# Antibody recognition of a MoaD/ThiS family protein

The target is a MoaD/ThiS family protein from Eubacteriales, a member of a family of small sulfur carriers.

Target sequence: MALIRFLAPFNKITKVDSLQLDVKSIREMAGELVNIFGKEMDVILNKEGELSPGIVILVNRRNAHTLKGADTVLQEDSEVIIVPYIYGG

The site spans the loop from N60 to N63, a short helix from T66 to K68, the stretch from V73 to E79, and neighboring strands and chain ends. The binder is an antibody Fv.

Starting sequences: VH: QVQLVQSGSELKKPGASVKVSCKASGYTIENSIINWVRQAPGQGLEWMGWINAEVRFPTYAQGFTGRFVFSLDTSVSTAYLQISSLKAEDTAVYYCARDPEGDGEDDYTDNYIDVWGQGTTVTVSS VL: DIQMTQSPSTLSASVGDRVTITCRASQSIYSRLAWYQQKPGKAPKLLIYKASSLESGVPSRFSGSGSGTEFTLTISSLQPDDFATYYCQQHRMLPDTFGQGTKLEIK

Folding the sequences together gives this model.
């Protein structure tokens, strides 16, 4: 299962620092996180279903925006880190 | 040729600060993942953490969340490790090291270290 | 945290020997393991990534195997240049723990 890590402030919403999920894309992960933790996690995708510019998703420490965004494929051994946007742009 | 070239050895007294530089050449650091690794005299390798140069987000291993700061200056393709309030226990060789660049689309580039800096010896003694 | 345990800590061998070094993870890391070689006074050097993929420029006498929790580094015919310390490292889960090292010494 993919390993999902939550950094502050997201770990305060989830009440855990990490979670394993059987998801095949960032889009699927985003939907499952809302199912588990409620609409406070509904910040990962915008209304068009694309990665929100206000959040950074790192897949194996690489920015998902430079990969395939919400359609970035996740594998069984993927590490995903959810980070608030800290640096401008 | 991809290289990480570190600044020279440092001799410091307890309570001082040190800033180790790590200059990337042969590629641009701006999409790089830079690890920092410590090796105390006669000891094994200890992973200190990493910084993603694109988003400038540092992550520290538990023992390194206080006096250790990772930073970058992409205009000169250089990563930095700053250690404040130096202690004798900080005496070690410090390595910068990168993960490989992603090669695109659905290809998962693993997180391993493909290039190491030569190391910077920091000696802290009274 | 994932603990990485290498064995043996020290290995004495002769040129031409086949040597095997083991690395065990405290939980599954799939194939998220790398092997490094370090000689005294030098930076480590990548040998193997993804548990079994040989890094470019590394001699083919080096090989890696394993998945899950148990991994091996094998040198099929030891050469003088291979006397060094070897480290495994996992990258499945932060922090990216290293094994404690295996020192390979000339007998």
């Amino acid at each position: 299962m993919a390993l999902i890590r939550f950094l502050a402030p997201f770990n305060k919403i989830t009440k855990v620092d990490s979670l394993q999920l059987d998801v095949k894309s960032i889009r699927e992960m985003a939907g499952e996180l809302v199912n588990i933790f409620g609409k406070e996690m509904d910040v990962i995708l915008n209304k068009e279903g694309e990665l929100s510019p206000g959040i950074v998703i790192l897949v194996n420490r690489r920015n998902a925006h430079t990969l395939k965004g919400a359609d970035t494929v996740l594998q069984e051994d993927s590490e995903v880190i959810i980070v608030p946007y800290i640096y401008g742009g | 040729q991809v290289q990480l070239v570190q600044s020279g050895s440092e001799l410091k007294k307890p309570g001082a600060s040190v800033k180790v530089s790590c200059k990337a050449s042969g590629y641009t650091i701006e999409n790089s993942i830079i690890n920092w690794v410590r090796q105390a005299p006669g000891q094994g390798l200890e992973w200190m953490g990493w910084i993603n140069a694109e988003v400038r987000f540092p992550t520290y291993a538990q023992g390194f969340t206080g006096r250790f700061v990772f930073s970058l200056d992409t205009s000169v393709s250089t990563a930095y490790l700053q250690i404040s309030s130096l202690k004798a226990e900080d005496t070690a060789v410090y390595y910068c090291a990168r993960d490989p660049e992603g090669d695109g689309e659905d290809d998962y580039t693993d997180n391993y270290i493909d290039v190491w800096g030569q190391g910077t010896t920091v000696t802290v003694s009274s | 945290d994932i603990q990485m345990t290498q064995s043996p800590s020290t290995l004495s061998a002769s040129v031409g020997d086949r040597v095997t070094i083991t690395c065990r993870a405290s939980q599954s890391i799939y194939s998220r393991l790398a092997w490094y070689q370090q000689k005294p006074g030098k930076a480590p050097k990548l040998l193997i990534y993804k548990a079994s993929s040989l890094e470019s420029g590394v001699p083919s006498r080096f090989s890696g195997s394993g998945s899950g929790t148990e991994f091996t580094l094998t040198i099929s015919s030891l050469q003088p240049d291979d006397f060094a310390t070897y480290y495994c490292q996992q990258h499945r889960m932060l922090p990216d723990t290293f094994g404690q090292g295996t020192k390979l010494e000339i007998k």

Binder residues carry H: or L: for the heavy or light chain, and target residues have no prefix. Numbering is sequential along each chain. All structures and changes in binding are computed, not measured. Each design is built on the reference, the best design so far, and its mutations are kept only if it improves on that reference.

## Design 1

The starting Fv receives H:N31H, H:D99L and L:L94T. H:N31 has no steady contact, H:D99 grazes R61 and R62, and L:L94 lies against R5 with a backbone hydrogen bond to E79.

Predicted binding is better than that of the starting Fv, and this design becomes the reference. H:H31 stays free, H:L99 packs against R62, and L:T94 adds hydrogen bonds to R5, R61 and E79. Threonine plausibly suits this charged patch, although its share of the gain is unknown.

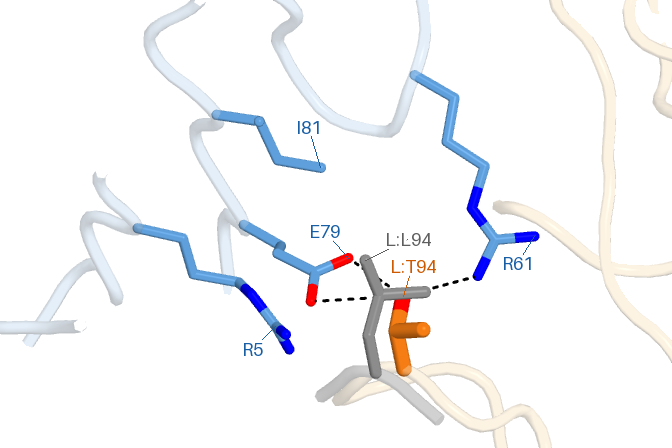
L:L94T near R5, R61, E79 and I81, with the old side chain gray, the new one orange and target residues blue. Here and below, any dashes link polar atoms that lie close in one sampled model; only those that persist from model to model count as bonds in the text.

## Design 2

H:T109Y replaces a CDR-H3 threonine that rests against R62.

This mutation is predicted to strengthen the interaction and is carried forward. Tyrosine keeps the R62 contact and reaches L67, while H:E54 gains a hydrogen bond to T66. The larger ring probably covers nonpolar surface that threonine cannot reach.

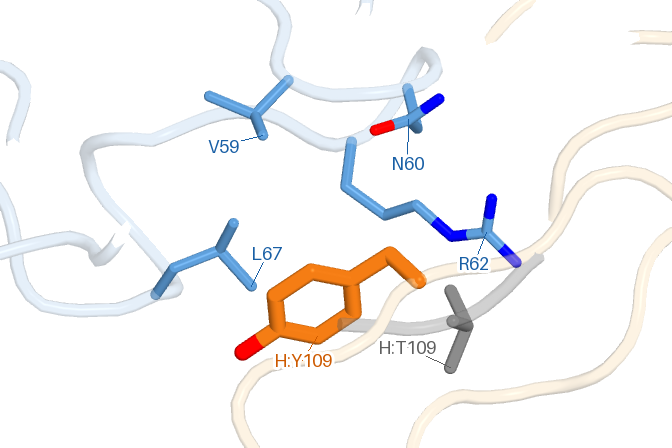
H:T109Y near V59, N60, R62 and L67.

## Design 3

H:N111G, L:R32K and L:D96N alter three polar contacts. H:N111 lies against N60 and R61 and hydrogen-bonds to R62, while L:R32 and L:D96 form salt bridges with D77 and R61, respectively.

The prediction is a far worse binder, with no reliable pose. Removing a side chain and altering both charge pairs may be too much at once.

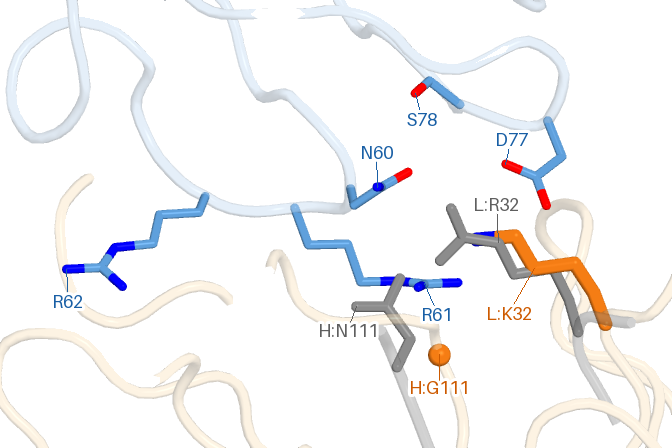
L:R32K and H:N111G near N60, R61, R62, D77 and S78.

## Design 4

H:N52R and L:Y30H accompany L:D96N. H:N52 hydrogen-bonds to the R61 backbone, L:Y30 to the M1 backbone while covering E76 and D77, and L:D96 pairs with R61.

The variant is expected to bind far worse, and its placement is uncertain. Adding a positive charge near R61 while neutralizing its partner is a plausible cause.

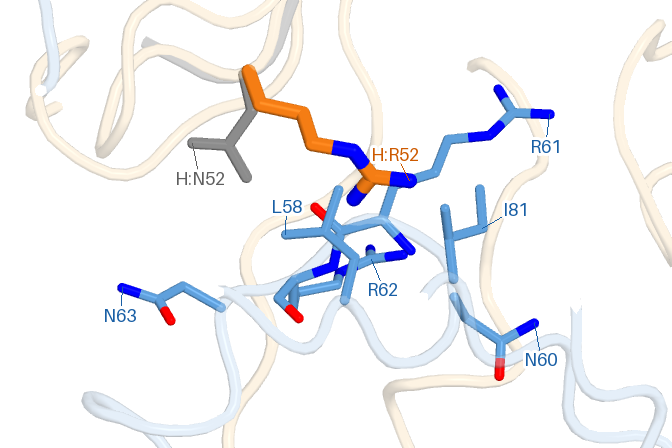
H:N52R, laid onto the earlier pose, near L58, N60 to N63 and I81.

## Design 5

The mutations are H:E54Q, H:G104D and L:Y30Q. H:E54 hydrogen-bonds to T66, H:G104 has no steady contact, and L:Y30 meets M1, E76 and D77.

Modelled binding is worse than that of the reference. H:Q54 switches to N63, H:D104 stays free, and L:Q30 retains only D77. Losing the tyrosine's broad coverage may contribute.

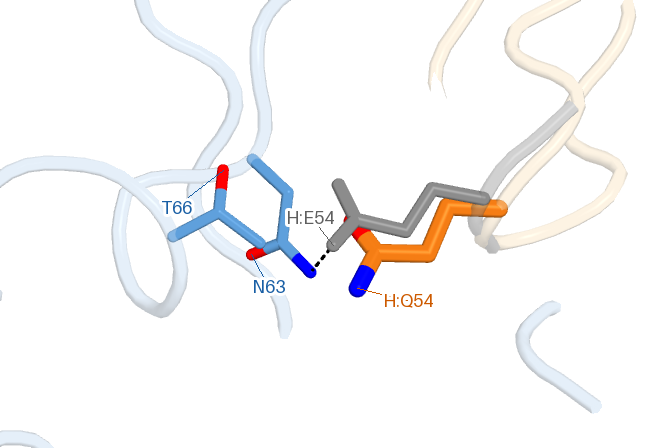
H:E54Q near N63 and T66.

## Design 6

H:R56D changes a residue without steady contact, and H:N111S shortens the asparagine beside N60, R61 and R62. H:D107L replaces an aspartate that pairs with K68, touches V73 and bonds through its backbone to Q75.

Together they leave the predicted interaction about the same. H:D56 stays free, H:L107 keeps only the Q75 bond, and H:S111 hydrogen-bonds to R62 and the N60 backbone. The K68 salt bridge seems dispensable here, and serine appears able to stand in for asparagine.

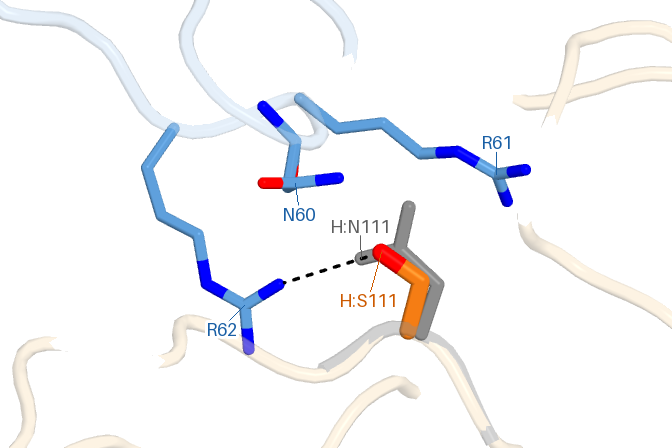
H:N111S near N60, R61 and R62.

## Design 7

H:G104D is combined with H:Y109F and L:M93D. The glycine is free, the tyrosine lies against R62 and L67, and the methionine contacts L3.

The model indicates a worse binder. H:F109 preserves the ring's contacts and H:D104 brushes K68, but L:D93 only skims L3 and E79. A carboxylate between a leucine and a glutamate is a likely liability.

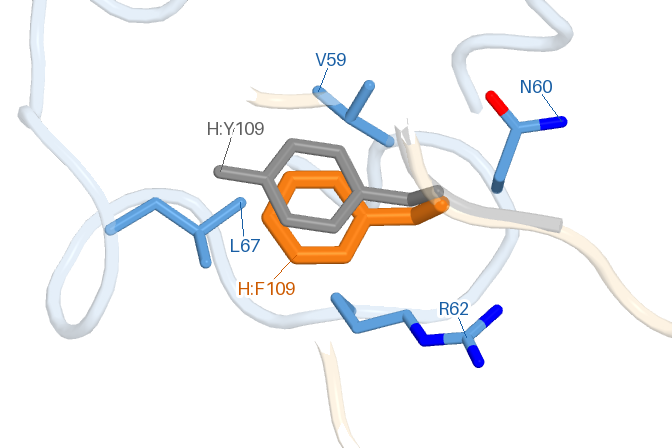
H:Y109F near V59, N60, R62 and L67.

## Design 8

H:N52G, H:D107E and L:T94A change the partners of the R61 backbone, of K68, V73 and Q75, and of R5 and E79, respectively.

The variant is predicted to bind about equally well. H:G52 loses contact, H:E107 keeps V73 and Q75 but not K68, and L:A94 retains backbone bonds to R5 and E79. These surviving main-chain bonds may explain the tolerance.

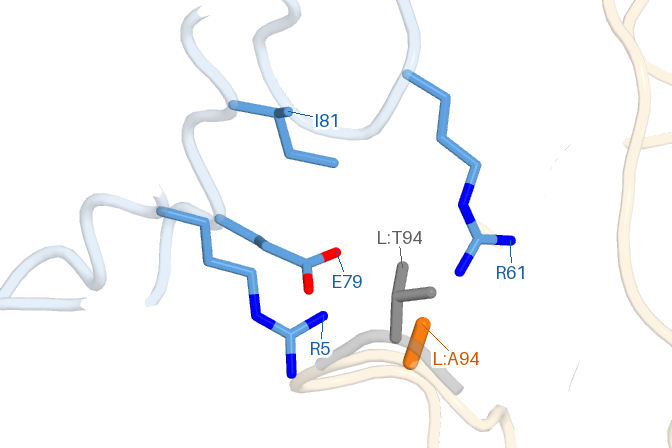
L:T94A near R5, R61, E79 and I81.

## Design 9

H:R56H alters a free arginine, H:Y109V the ring against R62 and L67, and L:M93V the neighbor of L3.

Computed binding is worse than that of the reference. H:H56 grazes Y87 and G88, and L:V93 keeps L3. H:V109 contacts N60 and R62 but loses L67, which fits a need for greater reach.

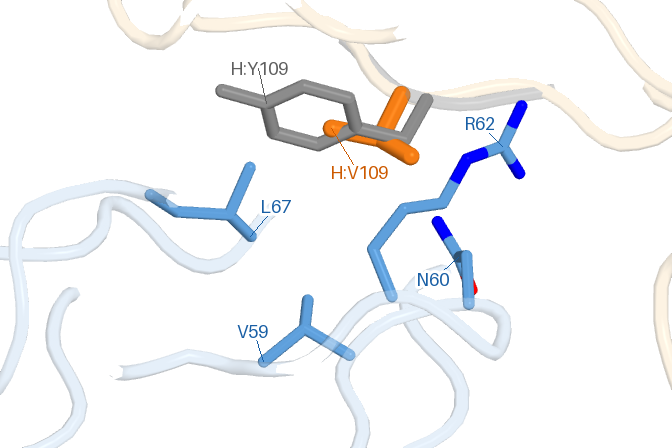
H:Y109V near V59, N60, R62 and L67.

## Design 10

H:L99E, H:Y109D and H:N111Q all fall in CDR-H3. In the reference, the leucine only grazes R61 and R62, the tyrosine covers R62 and L67, and the asparagine hydrogen-bonds to R62.

These mutations greatly weaken the predicted interaction. H:E99 gains a salt bridge with R61, but H:D109 merely brushes N60 and H:Q111 lacks the R62 bond. A new charge pair apparently cannot make up for the poorer fit around R62.

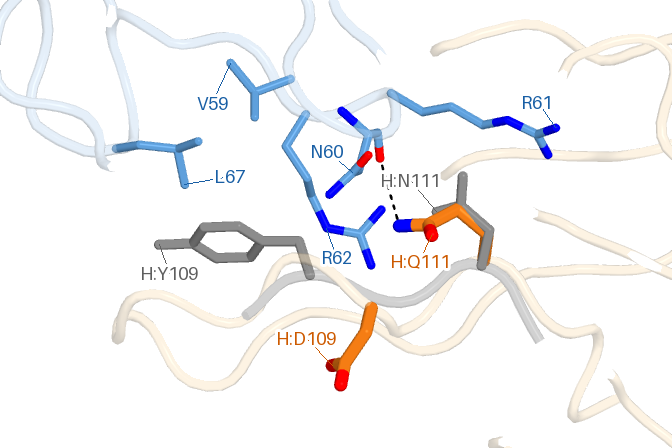
H:N111Q and H:Y109D near V59, N60, R61, R62 and L67.

## Design 11

H:D106Y, H:Y109F and L:R32I replace a faint contact with Q75, the tyrosine on R62 and L67, and the arginine paired with D77.

A far worse binder is predicted. H:Y106 finds no steady partner, and H:F109 keeps the ring's contacts. L:I32 touches D77 but cannot balance its charge, making it the likeliest cause.

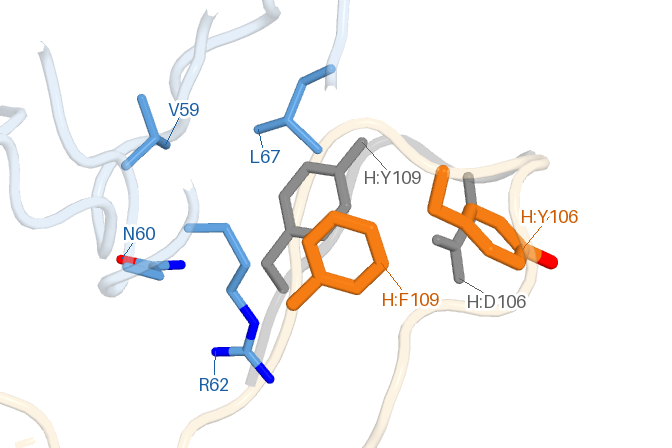
H:Y109F and H:D106Y near V59, N60, R62 and L67.

## Design 12

H:D107P, H:D110S and L:R32K act on the contacts with K68, V73 and Q75, a backbone bond to R62, and the D77 salt bridge, respectively.

The variant is expected to bind worse. H:S110 keeps its bond, but H:P107, which has no backbone NH, loses all steady contact. L:K32 touches D77 without a salt bridge, suggesting that charge alone cannot replace arginine's geometry.

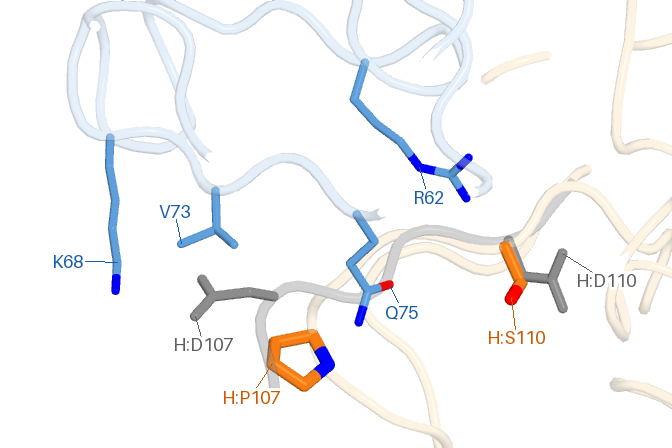
H:D107P and H:D110S near R62, K68, V73 and Q75.

## Design 13

L:M93V alone shortens the side chain lying against L3.

Predicted binding is on par with that of the reference, which stays in place. Valine still contacts L3, so a compact nonpolar group seems sufficient. This also shifts suspicion for design 9 toward its heavy-chain mutations.

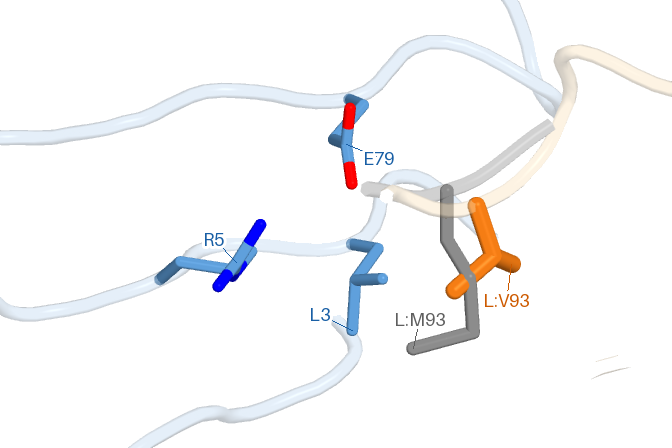
L:M93V near L3, R5 and E79.

## Design 14

H:R56P and H:L99G join L:M93V. H:R56 has no steady contact, H:L99 skims R61 and R62, and L:M93 meets L3.

The combination strengthens the predicted interaction and becomes the reference. H:P56 packs against Y85, H:G99 makes no steady contact, and L:V93 keeps L3. H:W47 now reaches R61, and H:N111 bonds to the N60 backbone. Since L:M93V alone is neutral, the heavy-chain pair probably supplies the gain, perhaps by adding nonpolar contact and letting the target loop settle.

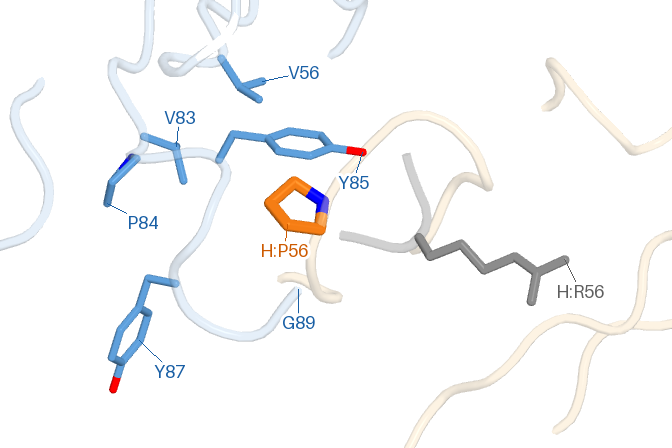
H:R56P, with the old binder laid onto the new pose, near V56, V83, P84, Y85, Y87 and G89.

## Design 15

The mutations are H:I33L, H:F57L and L:R92Q. H:I33 lies against R61 and R62, H:F57 against V83, and L:R92 bonds to the M1 and D77 backbones.

The model points to a worse binder. H:L33 loses R62, H:L57 loses V83, and L:Q92 loses M1. These scattered losses probably add up.

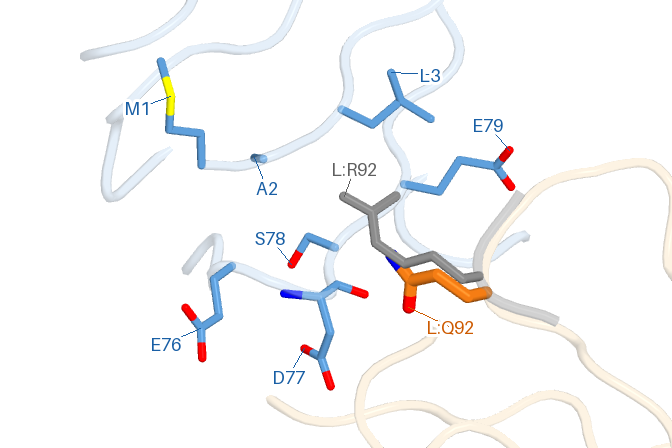
L:R92Q near M1 to L3 and E76 to E79.

## Design 16

H:E54D, H:P56R and H:N111T replace the residues contacting N63 and T66, Y85, and N60 to R62, respectively.

The variant is predicted to bind worse. H:D54 keeps N63 but not T66, H:R56 leaves Y85, and H:T111 touches N60 and R61 without the asparagine's hydrogen bonds. Any of these losses could account for the decline.

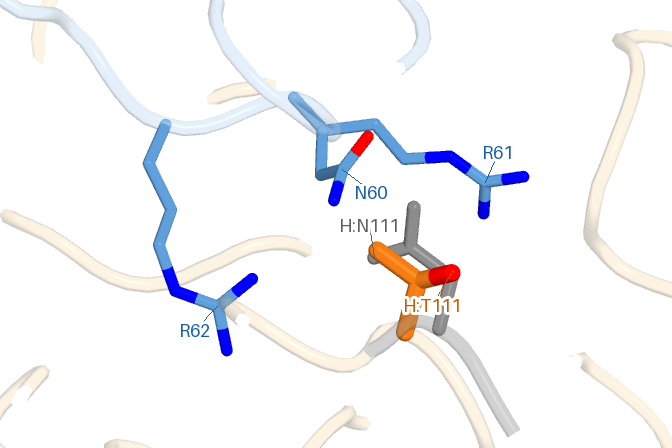
H:N111T near N60, R61 and R62.

## Design 17

L:V93L alone enlarges the side chain against L3.

Modelled binding is worse than that of the reference. Leucine still meets L3, but L:Y30 and L:R92 lose their bonds to the M1 backbone. Bulkier than valine and less pliable than methionine, it may nudge the target's N-terminus away.

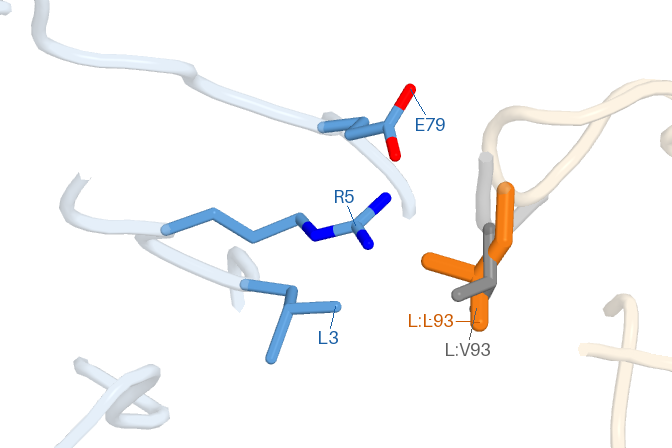
L:V93L near L3, R5 and E79.

## Design 18

H:D107W, H:N111Q and L:R32H change the contacts with K68, V73 and Q75, the hydrogen bonds to N60 and R62, and the D77 salt bridge, respectively.

The predicted interaction is greatly weakened. H:W107 has no steady contact, H:Q111 retains only R61, and L:H32 offers D77 a hydrogen bond in place of a salt bridge. H:I33 and H:P100 also lose R62, suggesting a disturbed fit around the loop.

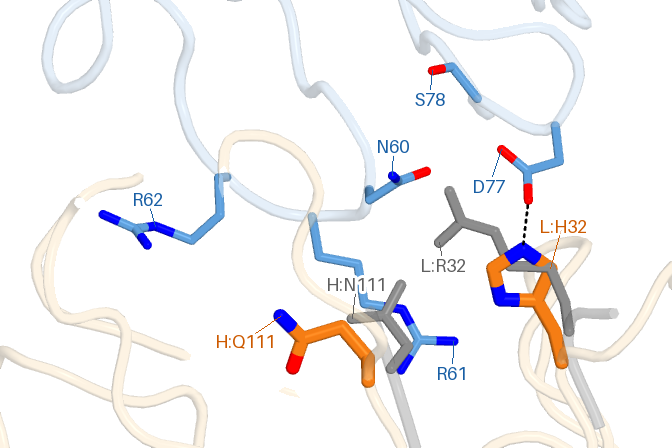
H:N111Q and L:R32H near N60, R61, R62, D77 and S78.

## The resulting Fv

Design 14 is the best overall, with a confidently modelled interface and far better predicted binding than the starting Fv. It differs from the start by H:N31H, H:R56P, H:D99G, H:T109Y, L:M93V and L:L94T.

Final sequences: VH: QVQLVQSGSELKKPGASVKVSCKASGYTIEHSIINWVRQAPGQGLEWMGWINAEVPFPTYAQGFTGRFVFSLDTSVSTAYLQISSLKAEDTAVYYCARGPEGDGEDDYYDNYIDVWGQGTTVTVSS VL: DIQMTQSPSTLSASVGDRVTITCRASQSIYSRLAWYQQKPGKAPKLLIYKASSLESGVPSRFSGSGSGTEFTLTISSLQPDDFATYYCQQHRVTPDTFGQGTKLEIK

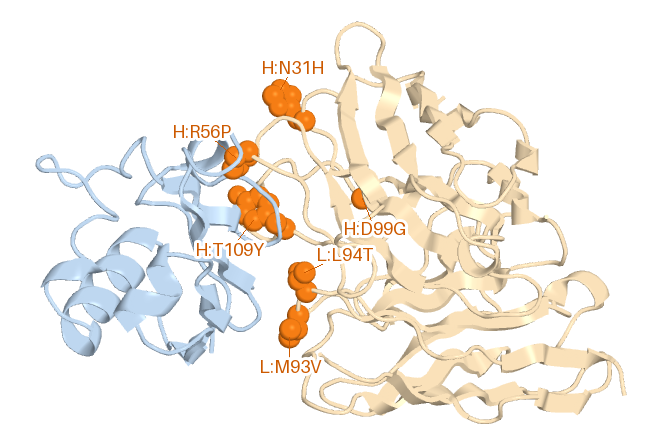
The final complex, with the target pale blue, the binder pale orange and the side chains that differ from the start as orange spheres.

## What the target asks of a binder

The predictions favor close packing and hydrogen bonding around N60, R61 and R62. Tyrosine at H:109, spanning R62 and L67, is the one gain shown in isolation. H:111 suits a small polar residue, asparagine or possibly serine, with H:I33 and H:W50 packed against the same loop. Charge complementarity appears to matter where L:R32 meets D77 and L:D96 meets R61, while the K68 salt bridge seems optional.

Around this center, the models favor L:Y30 and L:R92 holding the M1 backbone, valine or methionine at L:93 against L3, and a small residue at L:94 bonding to R5 and E79. Proline at H:56 and phenylalanine at H:57 cover Y85 and V83, and uncharged residues at H:99 accompany predicted gains.

The predictions argue against leucine at L:93. With less certainty, because these mutations come in groups, they also disfavor aspartate there, replacing L:R32 or L:D96, shrinking H:Y109, glycine, threonine or glutamine at H:111, and proline or tryptophan at H:107.